Researcher: How does a binder grip a site built largely from glycines, threonines and small nonpolar patches, with lysine and arginine alongside? That is the problem posed by the Impact N-terminal domain-containing protein from Campylobacterales.

The target sequence is: MKYVQKEFSSVFEEKKSKFHAFLAPYSQFNEVMKRLKEEHPKARHFVYAYRYLNEFDQIIENSSDDGEPKGTSGKPCLNVMAGNELINTFVIVVRYFGGVKLGTGGLVRAYSDAVNSVINISKLQTYEKLEQRKLTCEYTDLSKLEYLISNQNINILNKEFDINIKLYLESTKEDFEIFEKDLPLNTKLEIKL

The starting minibinder, of 88 residues, is: PDVSGMSEEEIEALKDRAQDEMFRLGLQLSAARGRLEEEGDESAREEIMETAYRILDLLEEYPQFLSADDYPDDEEEEILEEARRRRQ

Predicted starting complex, target first:
Amino acid sequence: MKYVQKEFSSVFEEKKSKFHAFLAPYSQFNEVMKRLKEEHPKARHFVYAYRYLNEFDQIIENSSDDGEPKGTSGKPCLNVMAGNELINTFVIVVRYFGGVKLGTGGLVRAYSDAVNSVINISKLQTYEKLEQRKLTCEYTDLSKLEYLISNQNINILNKEFDINIKLYLESTKEDFEIFEKDLPLNTKLEIKL
Amino acid sequence: PDVSGMSEEEIEALKDRAQDEMFRLGLQLSAARGRLEEEGDESAREEIMETAYRILDLLEEYPQFLSADDYPDDEEEEILEEARRRRQ
Repeated sequence: MKYVQKEFSSVFEEKKSKFHAFLAPYSQFNEVMKRLKEEHPKARHFVYAYRYLNEFDQIIENSSDDGEPKGTSGKPCLNVMAGNELINTFVIVVRYFGGVKLGTGGLVRAYSDAVNSVINISKLQTYEKLEQRKLTCEYTDLSKLEYLISNQNINILNKEFDINIKLYLESTKEDFEIFEKDLPLNTKLEIKL
Repeated sequence: PDVSGMSEEEIEALKDRAQDEMFRLGLQLSAARGRLEEEGDESAREEIMETAYRILDLLEEYPQFLSADDYPDDEEEEILEEARRRRQ
């Protein structure tokens, strides 16, 4: 799965109609929609699609034709996003009619091409699900554990120094499984939060 | 059709069905035109006219639910006019 870290935009033109596509992180959807409606006060259609992960790691999808003929715009945009495995991302397409009717098939193709165009000029990042875990250790172990962590793909978020030391770690499930195997056999460390 | 006895939910369901059918026919017409124009498939000529007749029937049956803002395109408008002439 892939996502964008910022807003990208492009213009696709078909038979003098202009399709202004805006691709951005889903967290910005309401902000960008509000901005676009203010910037395009005479536009009749703000077609959109989005895909995001909910708190249960389920993909939530939605789309809107926003007054375009049913099925001609929102779903085509969503289908392109799904085909590119985009997550936590939205697209909004603002169309300016160019005086030539596109018809049903023409609209489907034009909206699909507009979304492909903005994706092609965007910067896609690979999505990795990160987990947080707690590691409790003695002061005598800290340097060894920090050395092991520094040689692996694990981030230390925080350290708490009390009777013992608590390291709050972040990485993928797979990288934590690798890290656990490198721990001393007689050392019992609490890794789960 | 006369919707004066239908609930708002029933009217919306009828509108949805009409719009779904128009979308399906619009795609069918576009595909048949593509086969004729790009692949030289002469058998598509009959499908074009049959689809045009069905589109005209749907427009006549549900004029209150169907918009023609971006349908047909300029060439499909000529196809629909030819279909109208052939019905007369």

Modeller: The structures here are computed, so every effect on binding is a prediction rather than a measurement.

Researcher: What does D69E do to the starting binder?

Modeller: Binder Asp69, in a loop, only grazes target Lys101. The change comes out ahead in the prediction and is carried forward. Glu69 forms a salt bridge with target Arg44, plausibly through its longer reach, though that need not be the cause of the gain.

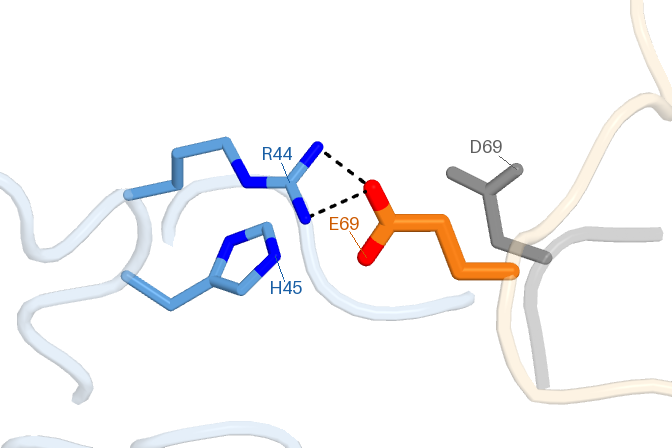
D69E near target Arg44 and His45, with the old side chain gray, the new one orange and target residues blue. Here and below, any dashes link polar atoms that lie close in one sampled model; the discussion ignores those that don't recur across predictions.

Researcher: And Q64E, added to that design?

Modeller: Binder Gln64 is a loop residue without steady target contact. The change is predicted to be harmless but brings no gain, so it is left out. Glu64 finds no lasting partner either.

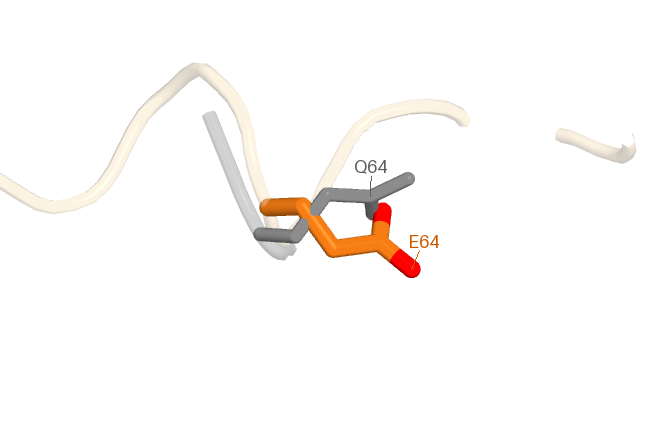
Q64E, with no target residue close enough to draw.

Researcher: What about Q19N in the binder's first helix?

Modeller: Gln19 rests against target Lys70. This design comes out far behind the best design so far, and Gln19 stays. With asparagine the binder cannot be placed reliably; perhaps an amide one carbon shorter fails to reach the lysine.

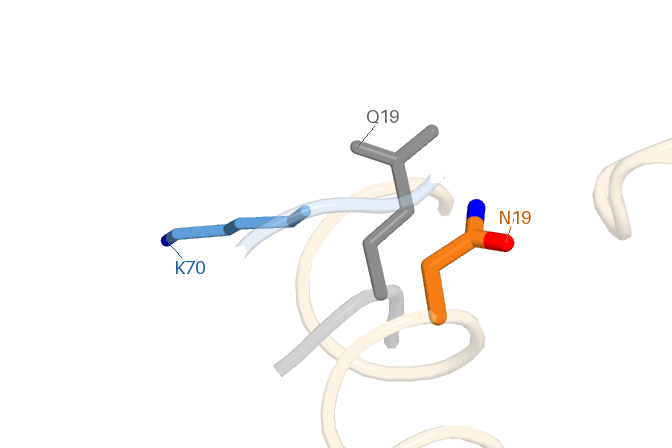
Q19N beside target Lys70.

Researcher: How does E69A fare, given binder Glu69's salt bridge with target Arg44?

Modeller: It comes out about level, and Glu69 remains. Ala69 merely brushes target Lys101, so the bridge appears dispensable. The earlier gain may owe more to removing aspartate.

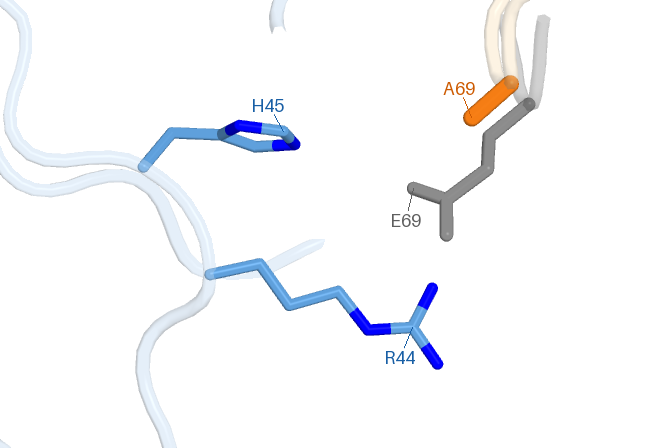
E69A near target Arg44 and His45.

Researcher: What happens with S30D?

Modeller: Binder Ser30, on the first helix, lightly touches target Gly105 and Arg109. The change is predicted to be very helpful and joins D69E in the best design so far. Asp30 sits against Gly105 and forms a salt bridge with Arg109. A short acid probably suits this spot because it can meet the arginine while lying close to the glycine's exposed backbone.

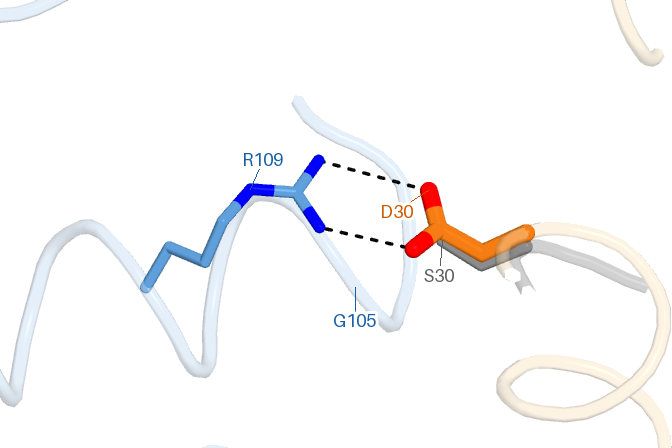
S30D with target Gly105 and Arg109.

Researcher: And G26A, one helical turn away?

Modeller: Binder Gly26 just reaches target Thr104. Alanine falls far behind in the prediction and is dropped. Its methyl presses on Thr104, which may keep the helix from settling close to the target.

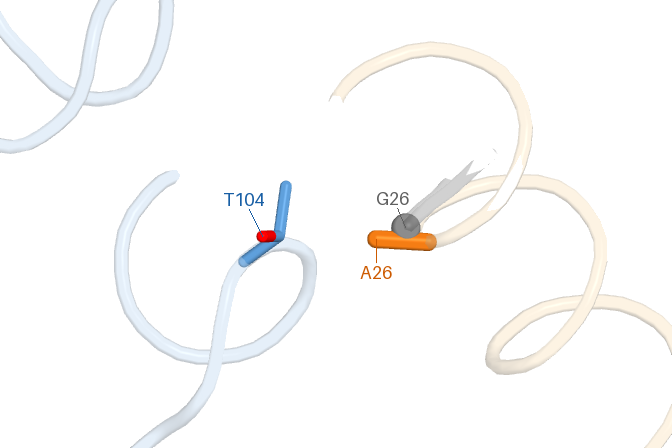
G26A beside target Thr104.

Researcher: What does Y71N do in the binder's loop?

Modeller: Tyr71 at this stage skims target Lys101, Gly103 and Thr104. The change is predicted to be harmful, so tyrosine stays. Asn71 hydrogen-bonds to Thr104, but binder Asp70 loses its hydrogen bond to the backbone of target Leu102 and its contact with target Leu107. The ring may help position the loop.

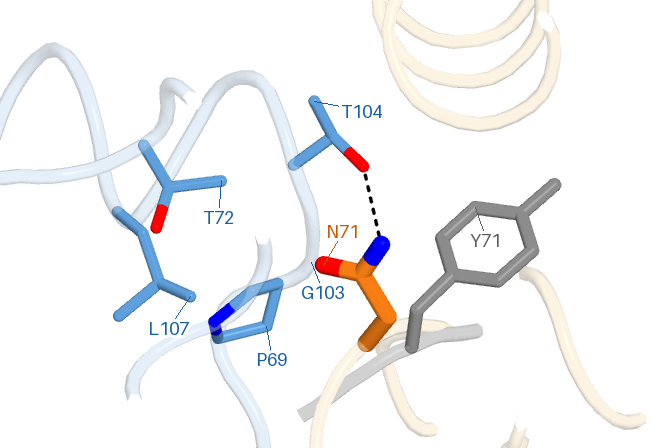
Y71N among target Pro69, Thr72, Gly103, Thr104 and Leu107.

Researcher: How about E69P?

Modeller: In the best design so far, binder Glu69 hydrogen-bonds to target His45. Proline makes little difference to the prediction and is not adopted. It grazes target Lys101, while binder Asp16 gains a backbone hydrogen bond with target Lys70. Again, glutamate's own contacts seem unnecessary.

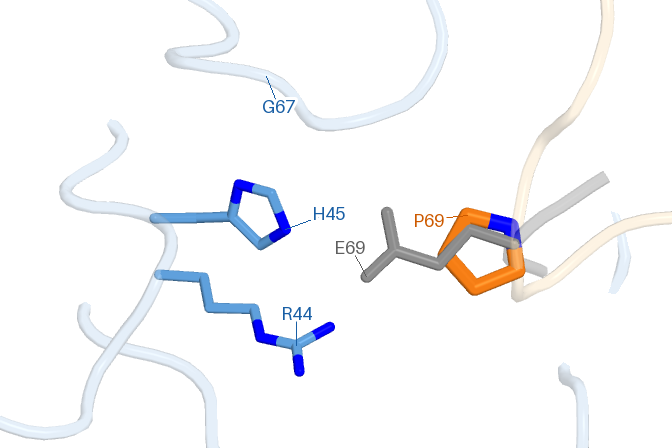
E69P near target Arg44, His45 and Gly67.

Researcher: What comes of D16F?

Modeller: Binder Asp16, on the first helix, forms a salt bridge with target Lys70. The design comes out behind and is set aside. Phe16 lies against the lysine, but nonpolar contact apparently does not make up for the lost charge pair.

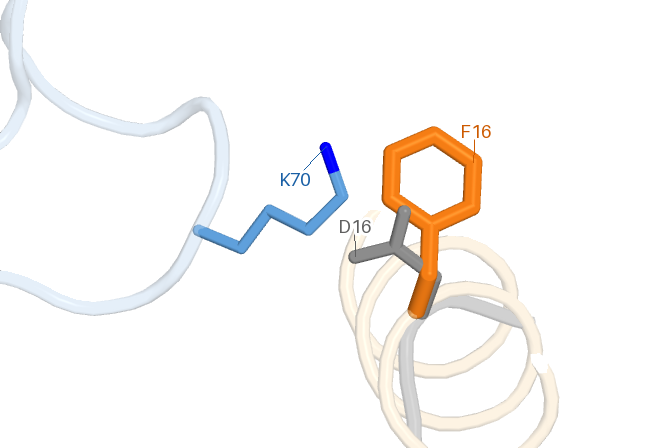
D16F beside target Lys70.

Researcher: And F23Q, further along that helix?

Modeller: Binder Phe23 nestles against target Gly71, Thr72, Thr104 and Val108. Glutamine is predicted to be very harmful and is not kept. No dependable bound arrangement emerges, probably because a flexible, polar side chain cannot cover this patch as a flat ring does.

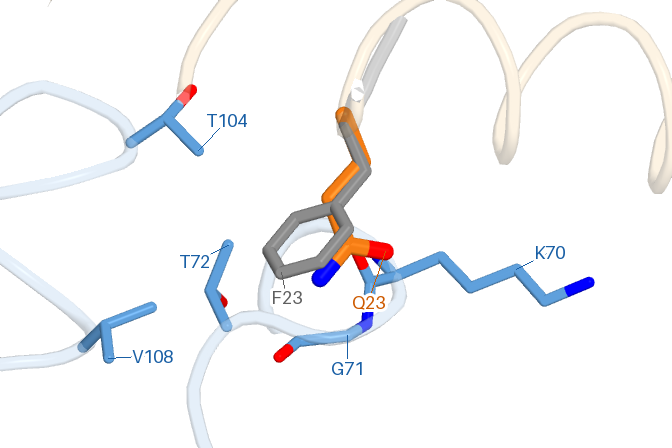
F23Q laid onto the earlier design's pose, with target Lys70, Gly71, Thr72, Thr104 and Val108.

Researcher: What about L27S, where binder Leu27 leans on target Thr104?

Modeller: That design lands far behind, so leucine stays. The model is unsure where the binder sits. Small, polar serine likely takes away nonpolar contact that continues from Phe23 along the same face of the helix.

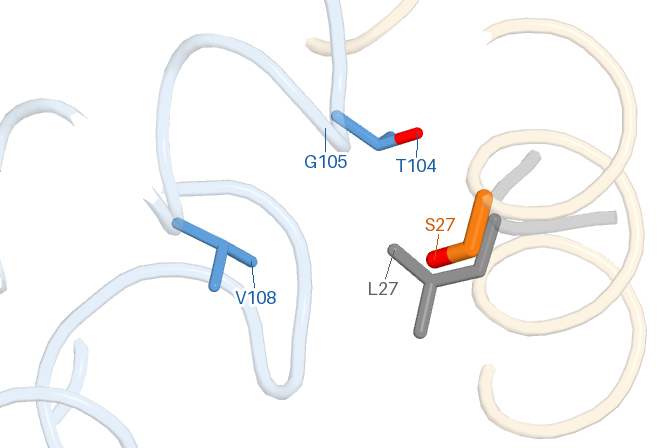
L27S near target Thr104, Gly105 and Val108.

Researcher: How does F23W compare?

Modeller: It enlarges the binder ring that meets target Gly71, Thr72, Thr104 and Val108. The prediction puts it far behind, and Phe23 remains. Trp23 touches target Pro69, Thr72, Thr104 and Leu107. Binder Tyr71 and Asp73 gain contacts with target Thr104 and Gly103, respectively, but binder Asp16 and Gln19 lose theirs with target Lys70. The extra bulk seems to shift the binder.

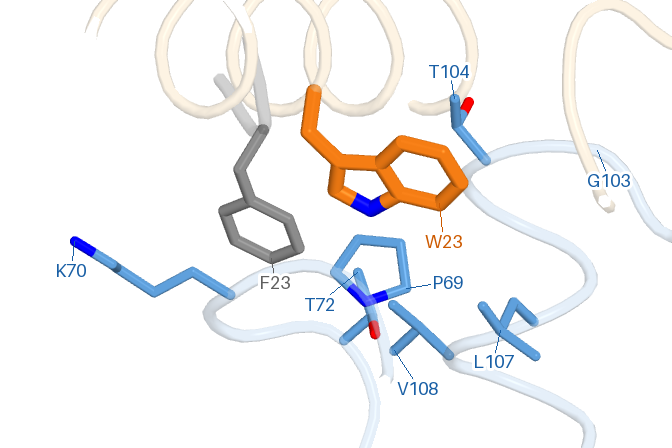
F23W among target Pro69, Lys70, Thr72, Gly103, Thr104, Leu107 and Val108.

Researcher: And Q19H, at the binder glutamine lying against target Lys70?

Modeller: It is predicted to be very harmful and is discarded. His19 still lies against Lys70, so the contacts do not explain the drop. Together with asparagine, it suggests that glutamine's particular length and flexibility matter.

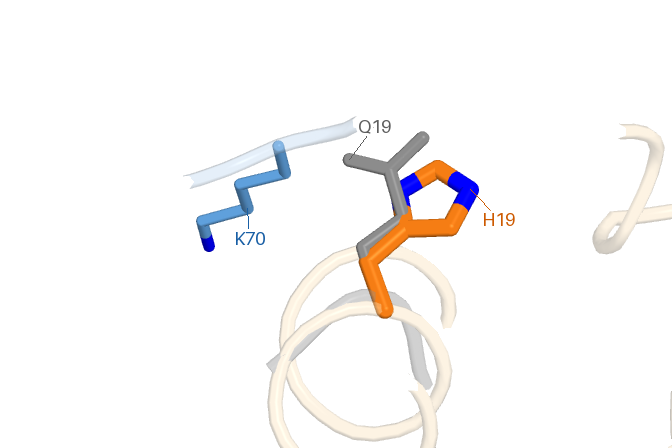
Q19H beside target Lys70.

Researcher: What does P72F do?

Modeller: Binder Pro72, in the loop, has only glancing contact with target Lys101. The change comes out ahead and is carried forward with S30D+D69E. Phe72 itself only brushes target Lys101 and Gly103. However, binder Tyr71 now rests on target Pro69 and hydrogen-bonds with target Thr104, including backbone to backbone. Binder Asp70 escapes the like charge of target Glu68, while giving up its salt bridge with target Arg95 and its hydrogen bond to target Leu102. Removing proline may free the loop to fit better.

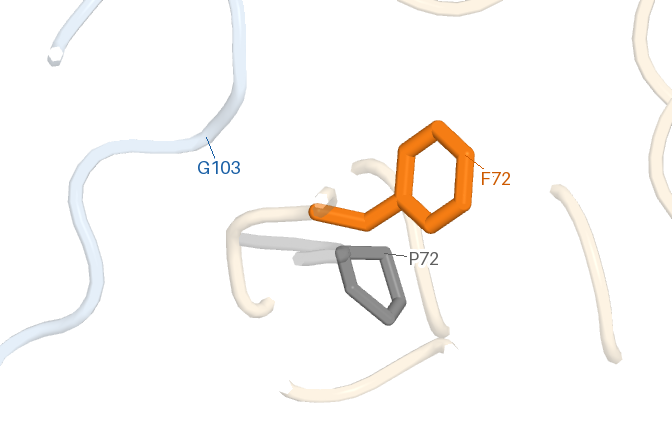
P72F near target Gly103.

Researcher: What about E77Q in the binder's third helix?

Modeller: Glu77 forms a salt bridge with target Lys101. The prediction is about unchanged, and Glu77 stays. Gln77 hardly reaches the lysine, and binder Asp74 loses its bridge to it too. These pairs may add little, as is common for charges exposed to water.

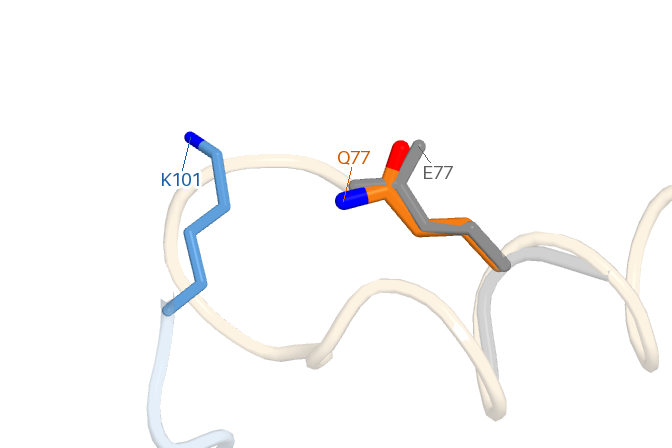
E77Q beside target Lys101.

Researcher: How does D30E fare?

Modeller: Binder Asp30 sits against target Gly105 and pairs with target Arg109. Glutamate comes out far behind, so aspartate is retained. Glu30 keeps both contacts, which leaves the result largely unexplained. Binder Asp74 loses its bridge with target Lys101, but that loss is tolerated in E77Q. Possibly the longer chain fits poorly so near the target's backbone.

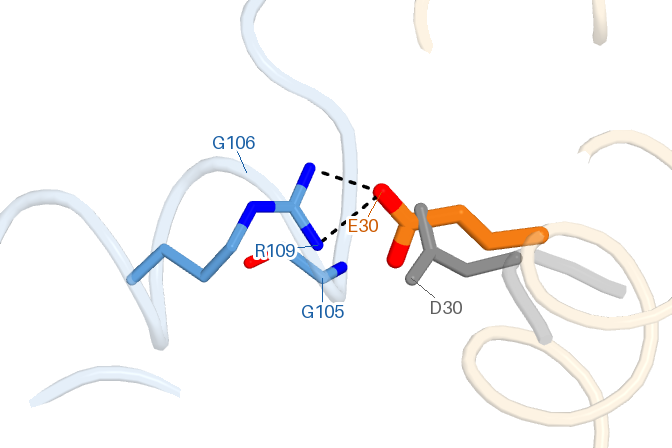
D30E with target Gly105, Gly106 and Arg109.

Researcher: And D70E?

Modeller: Binder Asp70, in the loop, now rests on target Pro69. The change is predicted to be harmless, with no advantage, and is not kept. Glu70 only skims target Pro69 and Leu107, suggesting that close contact here matters little.

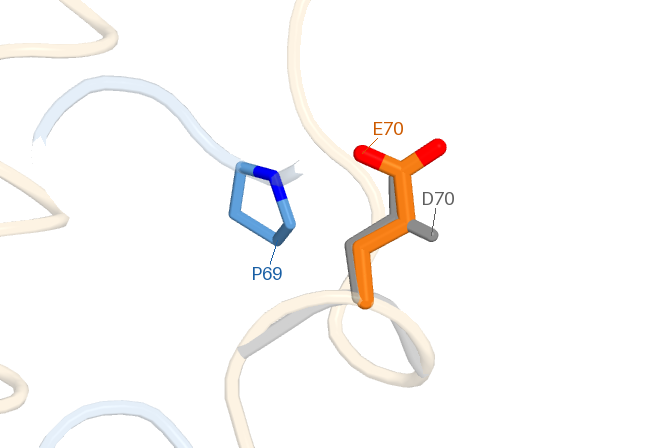
D70E beside target Pro69.

Researcher: Which design is best overall?

Modeller: S30D+D69E+P72F, which comes out far ahead of the start in the prediction and has a confidently modelled interface.

Its sequence is: PDVSGMSEEEIEALKDRAQDEMFRLGLQLDAARGRLEEEGDESAREEIMETAYRILDLLEEYPQFLSAEDYFDDEEEEILEEARRRRQ

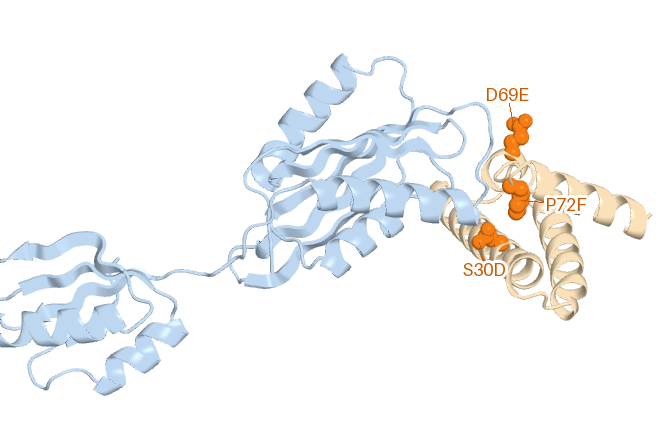
The final complex, with the target pale blue, the binder pale orange and the side chains of S30D+D69E+P72F as orange spheres.

Researcher: What does this target want from a binder?

Modeller: The predictions favor a closely fitted first helix. Binder Phe23 and Leu27 supply nonpolar contact around target Thr104, with Gly26 apparently leaving room. Binder Asp16 and Gln19 meet target Lys70, as does Asp20, whose contribution is untested. A short acid at binder position 30 pairs with target Arg109.

In the binder's loop, they favor Tyr71, phenylalanine over proline at 72, and glutamate over aspartate at 69, where alanine or proline does about as well. Positions 64, 70 and 77 tolerate the conservative changes tried.

They disfavor trading the acid at binder position 16 for a ring, or putting smaller polar residues at 23, 27 or 71. Size and shape also appear to count as much as chemical class: avoid asparagine or histidine at 19, tryptophan at 23, alanine at 26 and glutamate at 30.